The binder covers a largely helical patch of a eukaryotic rhodanese domain-containing protein, where charged side chains lie beside small polar residues and a hydrophobic stretch of strand. The binder is a nanobody, numbered sequentially along its chain. All structures and binding changes are computed predictions, not laboratory measurements.

Target sequence: MPPESKISAHLHSVRETIVRLDPKDAHRATQSSSSTFLIDTRPASFREKEGFIPGALIIERNVLEWRLDPTSPDSIDEARRSHFTPIVFCNEGYASTLAVQSLNSLGVKTATDLKGGFRGWKAAGLLVTISDQPKP

Starting nanobody: QVQLQESGGGLVQSGGSLRLSCAASRNIISFLNMGWYRQAPGNQRELVASIFDDGVTDYVDSVKGRFTISRDIAENTVYLQMNSLNPEDTAVYYCKGLRYTEDGIKAYWGKGTQVTVSS

Structure prediction before any mutation:
Amino acid sequence: MPPESKISAHLHSVRETIVRLDPKDAHRATQSSSSTFLIDTRPASFREKEGFIPGALIIERNVLEWRLDPTSPDSIDEARRSHFTPIVFCNEGYASTLAVQSLNSLGVKTATDLKGGFRGWKAAGLLVTISDQPKP
Amino acid sequence: QVQLQESGGGLVQSGGSLRLSCAASRNIISFLNMGWYRQAPGNQRELVASIFDDGVTDYVDSVKGRFTISRDIAENTVYLQMNSLNPEDTAVYYCKGLRYTEDGIKAYWGKGTQVTVSS
């Protein structure tokens, strides 16, 4: 079925030009390189409601480019490494596709996204931390 | 230049077996992951099986117990042994490899090999 909305068509087009990682591939990549990081771009409310991936860097979507562009004074230390490889994710893998496109246009050519997002990661049986635990 | 070449597809009767091969132009232990994907007409390409650089394997539920991924490092080849085939396994099967490069993680795909299971 062809997509009818312009945003759906755009997402399909962008995905032909970027690298997307299945959850188990992304997990393995973070274990194979100390310069490869999962980047949680979700609002805090999603982490509070659904949980988070342990070890992921938290950089919400609205500041992402400033934090990952190594020429920005606001960039994180990890982004200044020559082999920095961010794997960005949202909840279901739609917004992260656009985020990768944006990062690529800034010269962050190593950026990839997580296919299926946080929910895909959880559905693959990979470790998550659930923040809905009762607190004293 | 990384190249992946599949072979071993064909027509087989339901209940039969096939073995797919994927020959790589690079040492297969240099890949983070190699695996098999399949695409039936009208469907999205889906993961079937994968083997990581340390030899750990993973399978989609619908093929567990029937398919086995393996490798021969000396021959730079990854295999998919497919037993107890049924018509729903009919698809083009693609070899995929993931590698770190200076420009990040890159995916490489073969051209695909047709598997047709007749009832």

The target's helix presents K24, D25, R28, A29 and S32, flanked by strand residues L21, T36 and T85 and loop residues D22 and S33. The starting nanobody meets the helix with CDR1 and CDR2 and reaches the strands with CDR3, while its framework Y37 hydrogen-bonds to target D22. Each variant is made from the best design so far, called the parent sequence.

The first variant combines L to I at position 32 in CDR1 with D to K at position 103 in CDR3. L32 packs against target R28 and A29, while D103 grazes target K109 and T110. The variant is predicted to underperform the parent sequence by a wide margin. I32 keeps R28 but loses A29, and binder D54 no longer packs on R28. Isoleucine's branching near the backbone may fit poorly, and K103 brings a like charge near target K109.

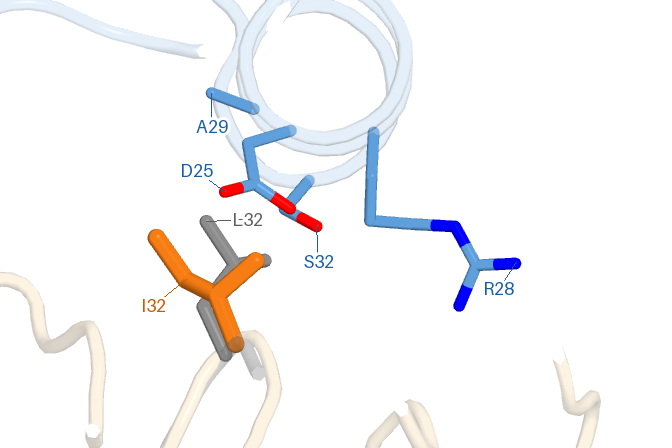
L to I at position 32 beside target R28 and A29, with the old side chain gray, the new one orange and target residues blue. Each close-up shows one of several predicted models, with close polar atoms joined by dashes; the description keeps to bonds found in a majority of the models.

The next pairs L to V at position 32 with L to M at position 98, where the CDR3 leucine rests on target L21 and D25. Its affinity is estimated to be far lower than the parent's. No reliable binding geometry emerges, so the cause is uncertain, although valine is another β-branched residue at 32.

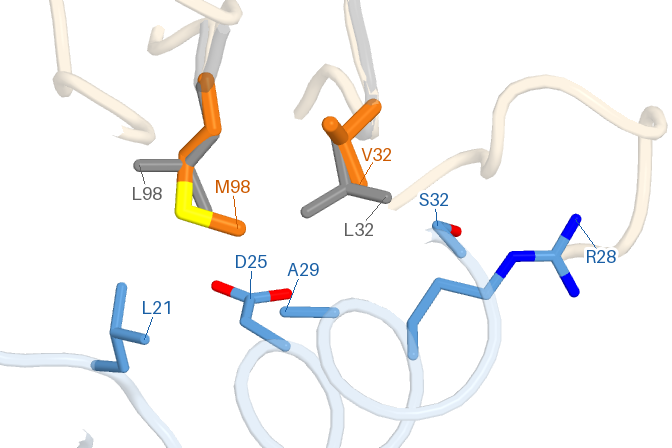
L to V at position 32 and L to M at position 98, overlaid on the parent's pose near target L21, D25, R28 and A29.

In CDR2, F to L at position 52 accompanies D to S at position 53. F52 lies against target K24 and R28, and D53 forms a salt bridge with R28. The pair amounts to a large downgrade in predicted binding. The model cannot place this variant with confidence, plausibly because an aromatic surface and a complementary charge disappear together.

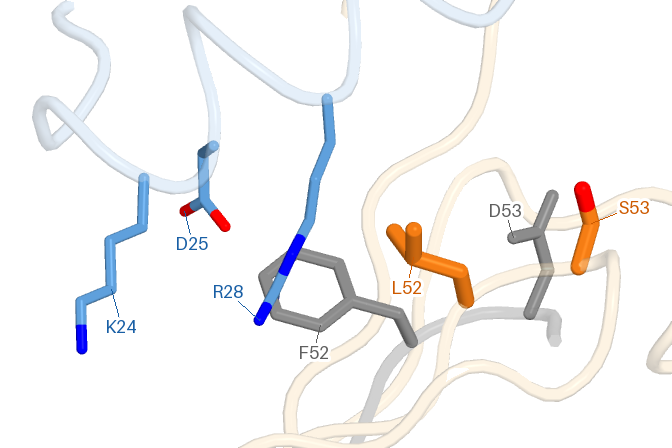
F to L at position 52 and D to S at position 53, with target K24, D25 and R28.

Another variant carries F to Y at position 52 and G to P at position 104, a glycine that just reaches target T110. It is a much weaker predicted hit than the parent sequence. Its placement is uncertain. Tyrosine preserves the ring, whereas proline restricts the backbone and could distort CDR3, but neither is tested alone.

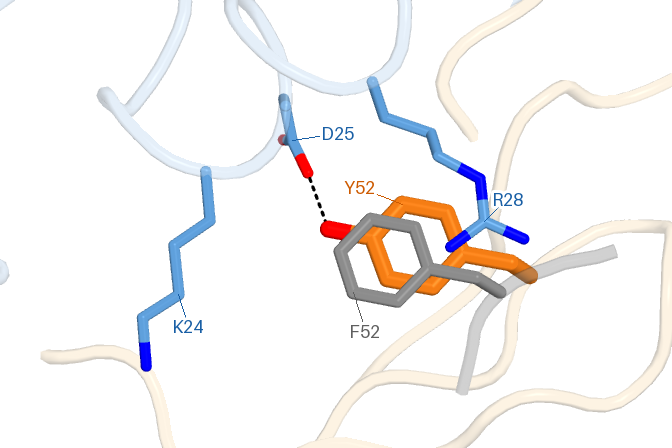
F to Y at position 52, with target K24, D25 and R28.

N to D at position 33 is combined with D to E at position 103. N33, in CDR1, hydrogen-bonds to target D25, while D103 lies at the interface's edge. This binder is predicted to fall far short of the parent sequence. It has no dependable pose, and repulsion between the new aspartate and target D25 is a likely contributor.

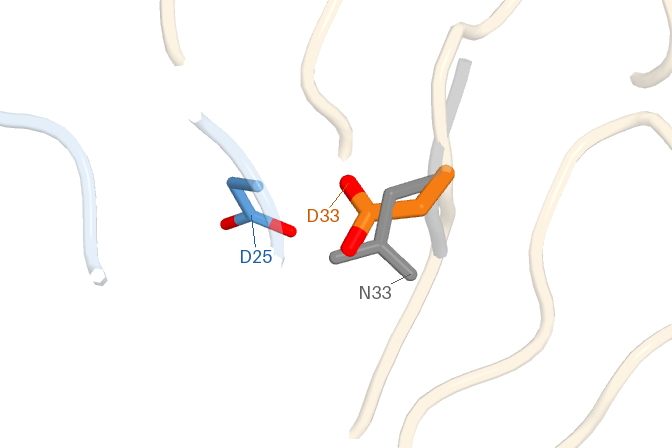
N to D at position 33, with target D25.

N to K at position 33 changes the same hydrogen-bonding residue, alongside D to Q at position 58, where the CDR2 aspartate packs and forms a salt bridge with target K24. Estimated affinity is far below the parent's. The binding geometry is again unresolved. Lysine could in principle pair with target D25, but any such benefit may be outweighed by poor fit or the missing charge at 58.

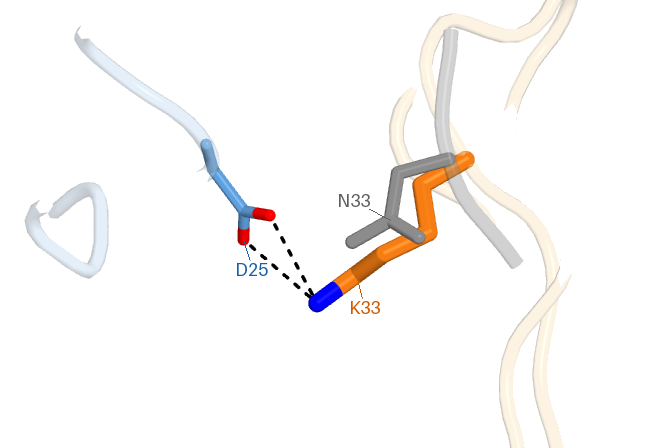
N to K at position 33, with target D25.

D to N at position 54 stands alone, replacing a CDR2 residue that packs against target R28 and forms a salt bridge with it. The substitution is a predicted upgrade to binding and enters the parent sequence. N54 retains the packing without the salt bridge. Because binder D53 already pairs with R28, a neighbouring carboxylate may cost more to desolvate than it returns.

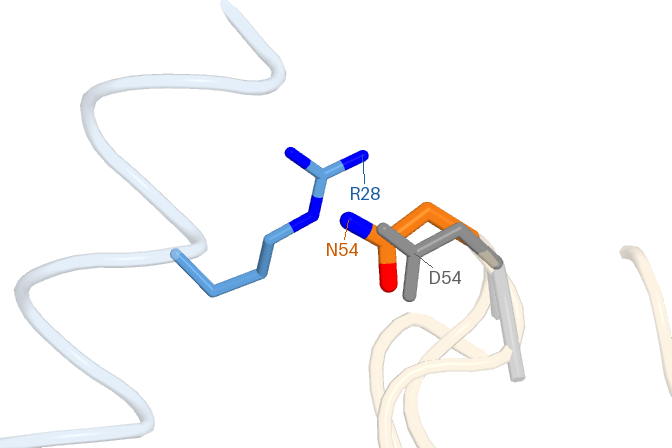
D to N at position 54, with target R28.

F to L at position 52 is next paired with N to V at position 54. In this parent, F52 spans target K24, D25 and R28, and N54 leans on R28. The result is a weaker predicted hit. L52 reaches only R28, which V54 scarcely touches. Binder N33 gains packing on target D25, apparently too little to offset the reduced coverage of the helix.

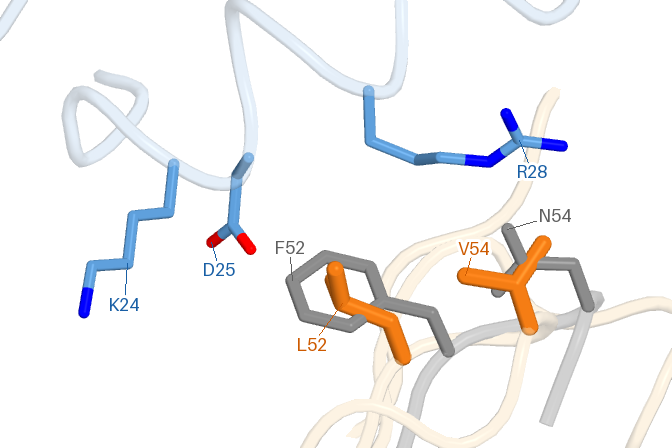
F to L at position 52 and N to V at position 54, with target K24, D25 and R28.

N to D at position 33, the partner of target D25, now accompanies I to Q at position 105, where the CDR3 isoleucine packs on target L21 and T85. The binder is predicted to underperform the parent sequence severely. No convincing pose is found. Either like-charge repulsion at 33 or a polar amide against the target's leucine could be responsible.

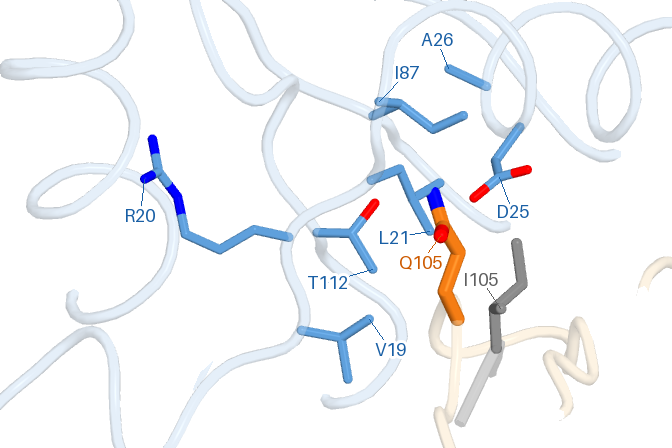
I to Q at position 105, overlaid on the parent's pose near target V19, L21 and I87.

D to E at position 103 is then assessed alone, at the residue that skims target K109 and T110. Its estimated affinity is close to that of the parent sequence, which is retained. E103 makes the same marginal contacts. This tolerance suggests that aspartate at 33 caused the loss when the two substitutions appeared together.

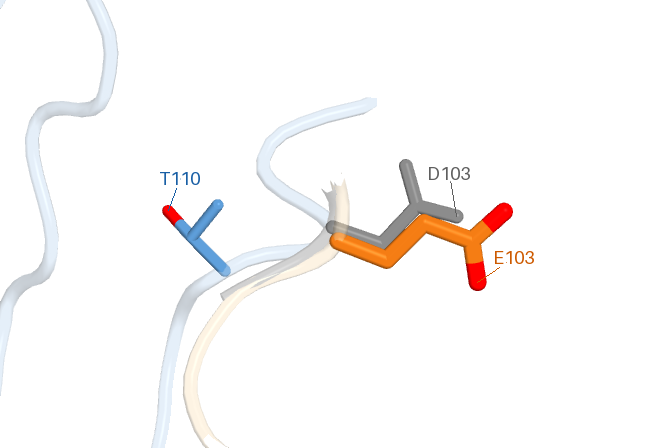
D to E at position 103, with target T110.

The following variant joins F to Y at position 52 with Y to F at position 100. F52 covers target K24, D25 and R28. Y100, in CDR3, packs on target S33 and hydrogen-bonds to T36 and the backbone of A29. Together they are an upgrade to predicted binding, and both are carried forward. Y52 keeps its packing and adds a hydrogen bond to D25, while F100 gives up its hydrogen bonds and packs on A29 and S33. Either may drive the gain, and the tolerance of Y52 here points to proline in the earlier pairing.

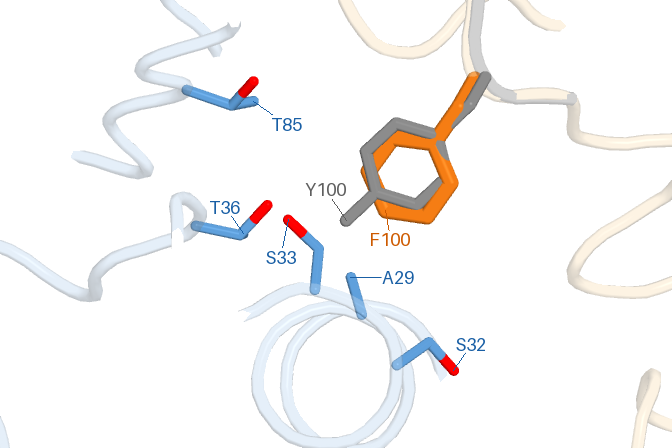
Y to F at position 100, with target A29, S33 and T36.

N to T at position 54 comes with L to V at position 98. N54 contacts target R28, and L98 contacts target L21 and D25. This binder is a weaker predicted hit than the parent sequence. T54 still packs on R28, but V98 loses L21 and barely reaches D25, and binder D58 stops packing on target K24. Valine is probably too short for this site.

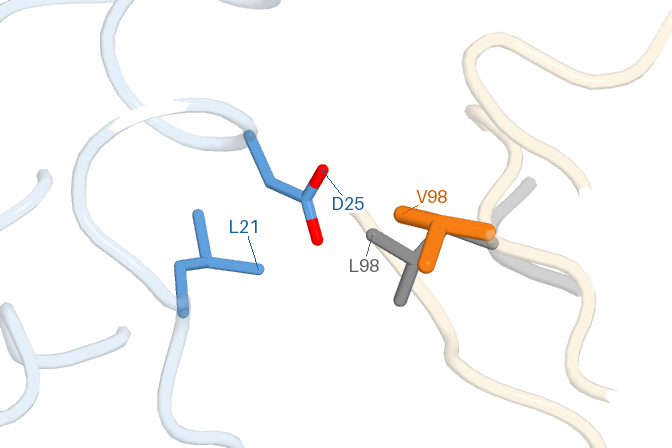
L to V at position 98, with target L21 and D25.

In CDR1, L to F at position 32 is paired with N to M at position 33. L32 sits on target R28 and A29, and N33 hydrogen-bonds to target D25. The variant is predicted to outperform the parent sequence and replaces it. F32 keeps the leucine's partners, M33 packs on D25 in place of the hydrogen bond, and binder F100 gains contact with target S32. Larger nonpolar side chains may cover the helix more fully, though their separate contributions are unknown.

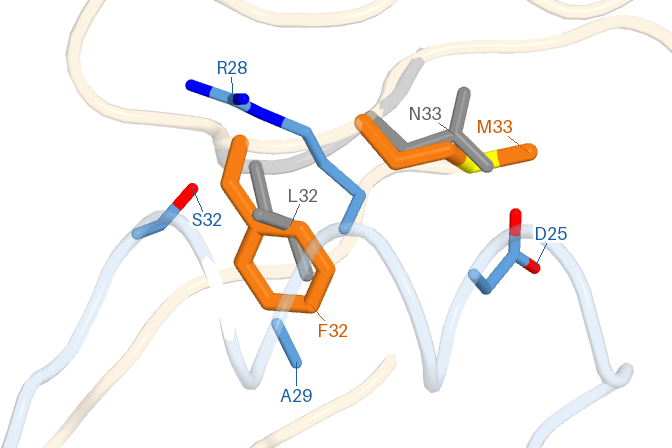
L to F at position 32 and N to M at position 33, with target D25, R28 and A29.

F to R at position 100 and G to D at position 104 alter CDR3 together. F100 packs on target A29, S32 and S33, and G104 brushes target T85 and T110. Affinity is estimated to be much lower than the parent's. R100 hydrogen-bonds to T36 and the A29 backbone, D104 packs on T110, and binder E102 gains a backbone hydrogen bond with target H83. These additions apparently cannot replace the ring's packing and a lost hydrogen bond from binder D53 to target S32.

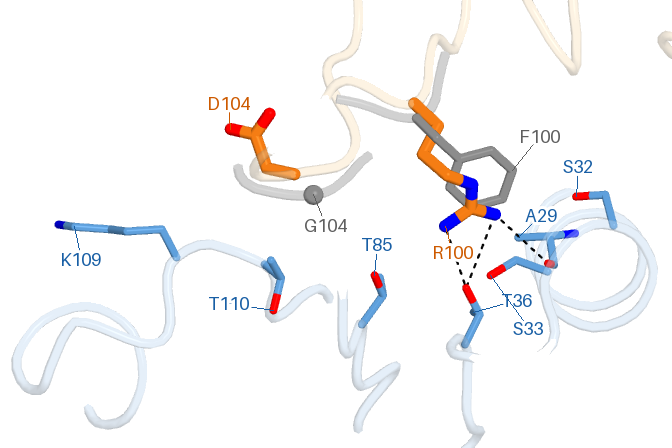
F to R at position 100 and G to D at position 104, with target A29, S32, T36 and T110.

D to E at position 103, on the rim near target K109 and T110, is combined with I to F at position 105, which rests on target L21 and T85. The combination is a predicted downgrade. E103 remains peripheral, while F105 extends its contacts to target A29 and T112. However, binder F100 loses A29, N54 loses target R28, and D53 loses its bond to target S32. Since E103 alone was neutral, the bulkier ring probably displaces other parts of the interface.

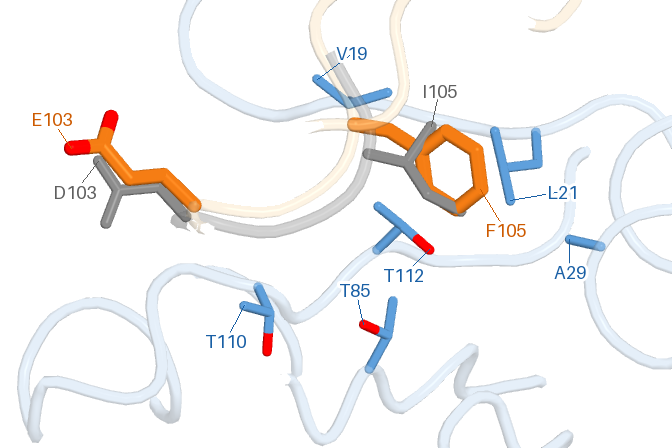
I to F at position 105 and D to E at position 103, with target L21, A29, T85 and T110.

Y to L at position 52 is paired with F to Y at position 100. Y52 packs on target K24, D25 and R28 and hydrogen-bonds to D25, while F100 covers target A29, S32 and S33. The binder is a far weaker predicted hit than the parent sequence. L52 retains only R28, and binder D53 loses its bond to S32. Y100 regains its earlier hydrogen bonds and packs on target S33 and T85. The shrunken contact at 52 is a likely cause, consistent with the other leucine variants there.

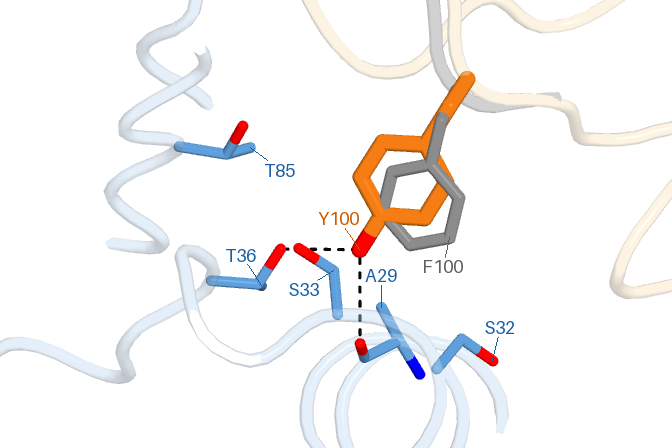
F to Y at position 100, with target A29, S33, T36 and T85.

The best design overall carries F32, M33, Y52, N54 and F100. It has a confidently modelled interface and is predicted to bind far better than the starting nanobody.

Final sequence: QVQLQESGGGLVQSGGSLRLSCAASRNIISFFMMGWYRQAPGNQRELVASIYDNGVTDYVDSVKGRFTISRDIAENTVYLQMNSLNPEDTAVYYCKGLRFTEDGIKAYWGKGTQVTVSS

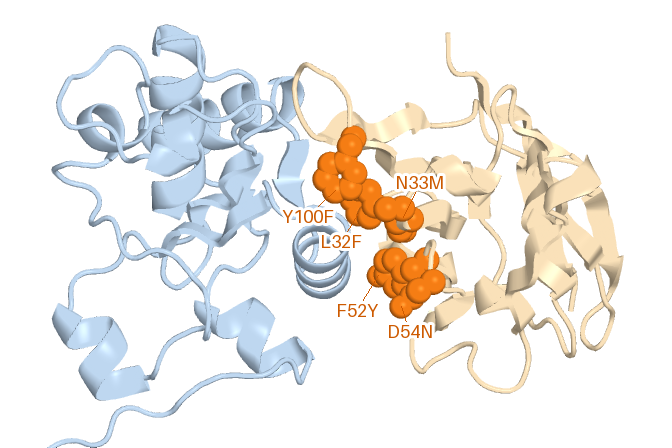
The final complex, with the target pale blue, the binder pale orange and side chains that differ from the start as orange spheres.

The predictions favor broad packing across the target's helix, supported by selected charge pairs. Binder position 52 prefers an aromatic ring over target K24, D25 and R28, with tyrosine also able to hydrogen-bond to D25. Phenylalanine at 32 and methionine at 33 work as a pair, and phenylalanine at 100 suits target A29, S32 and S33. The best design keeps binder D53 against target R28, D58 against K24 and Y37 against D22, with neutral asparagine at 54. Binder L98 and I105 supply medium-sized aliphatic contacts to target L21, while position 103 accepts either acidic residue.

The predictions disfavor variants with β-branched residues at 32, charges at 33, leucine at 52, valine at 98, arginine at 100, replacements for glycine at 104, and polar or bulky residues at 105. These cautions come from paired substitutions, so individual responsibility remains an inference.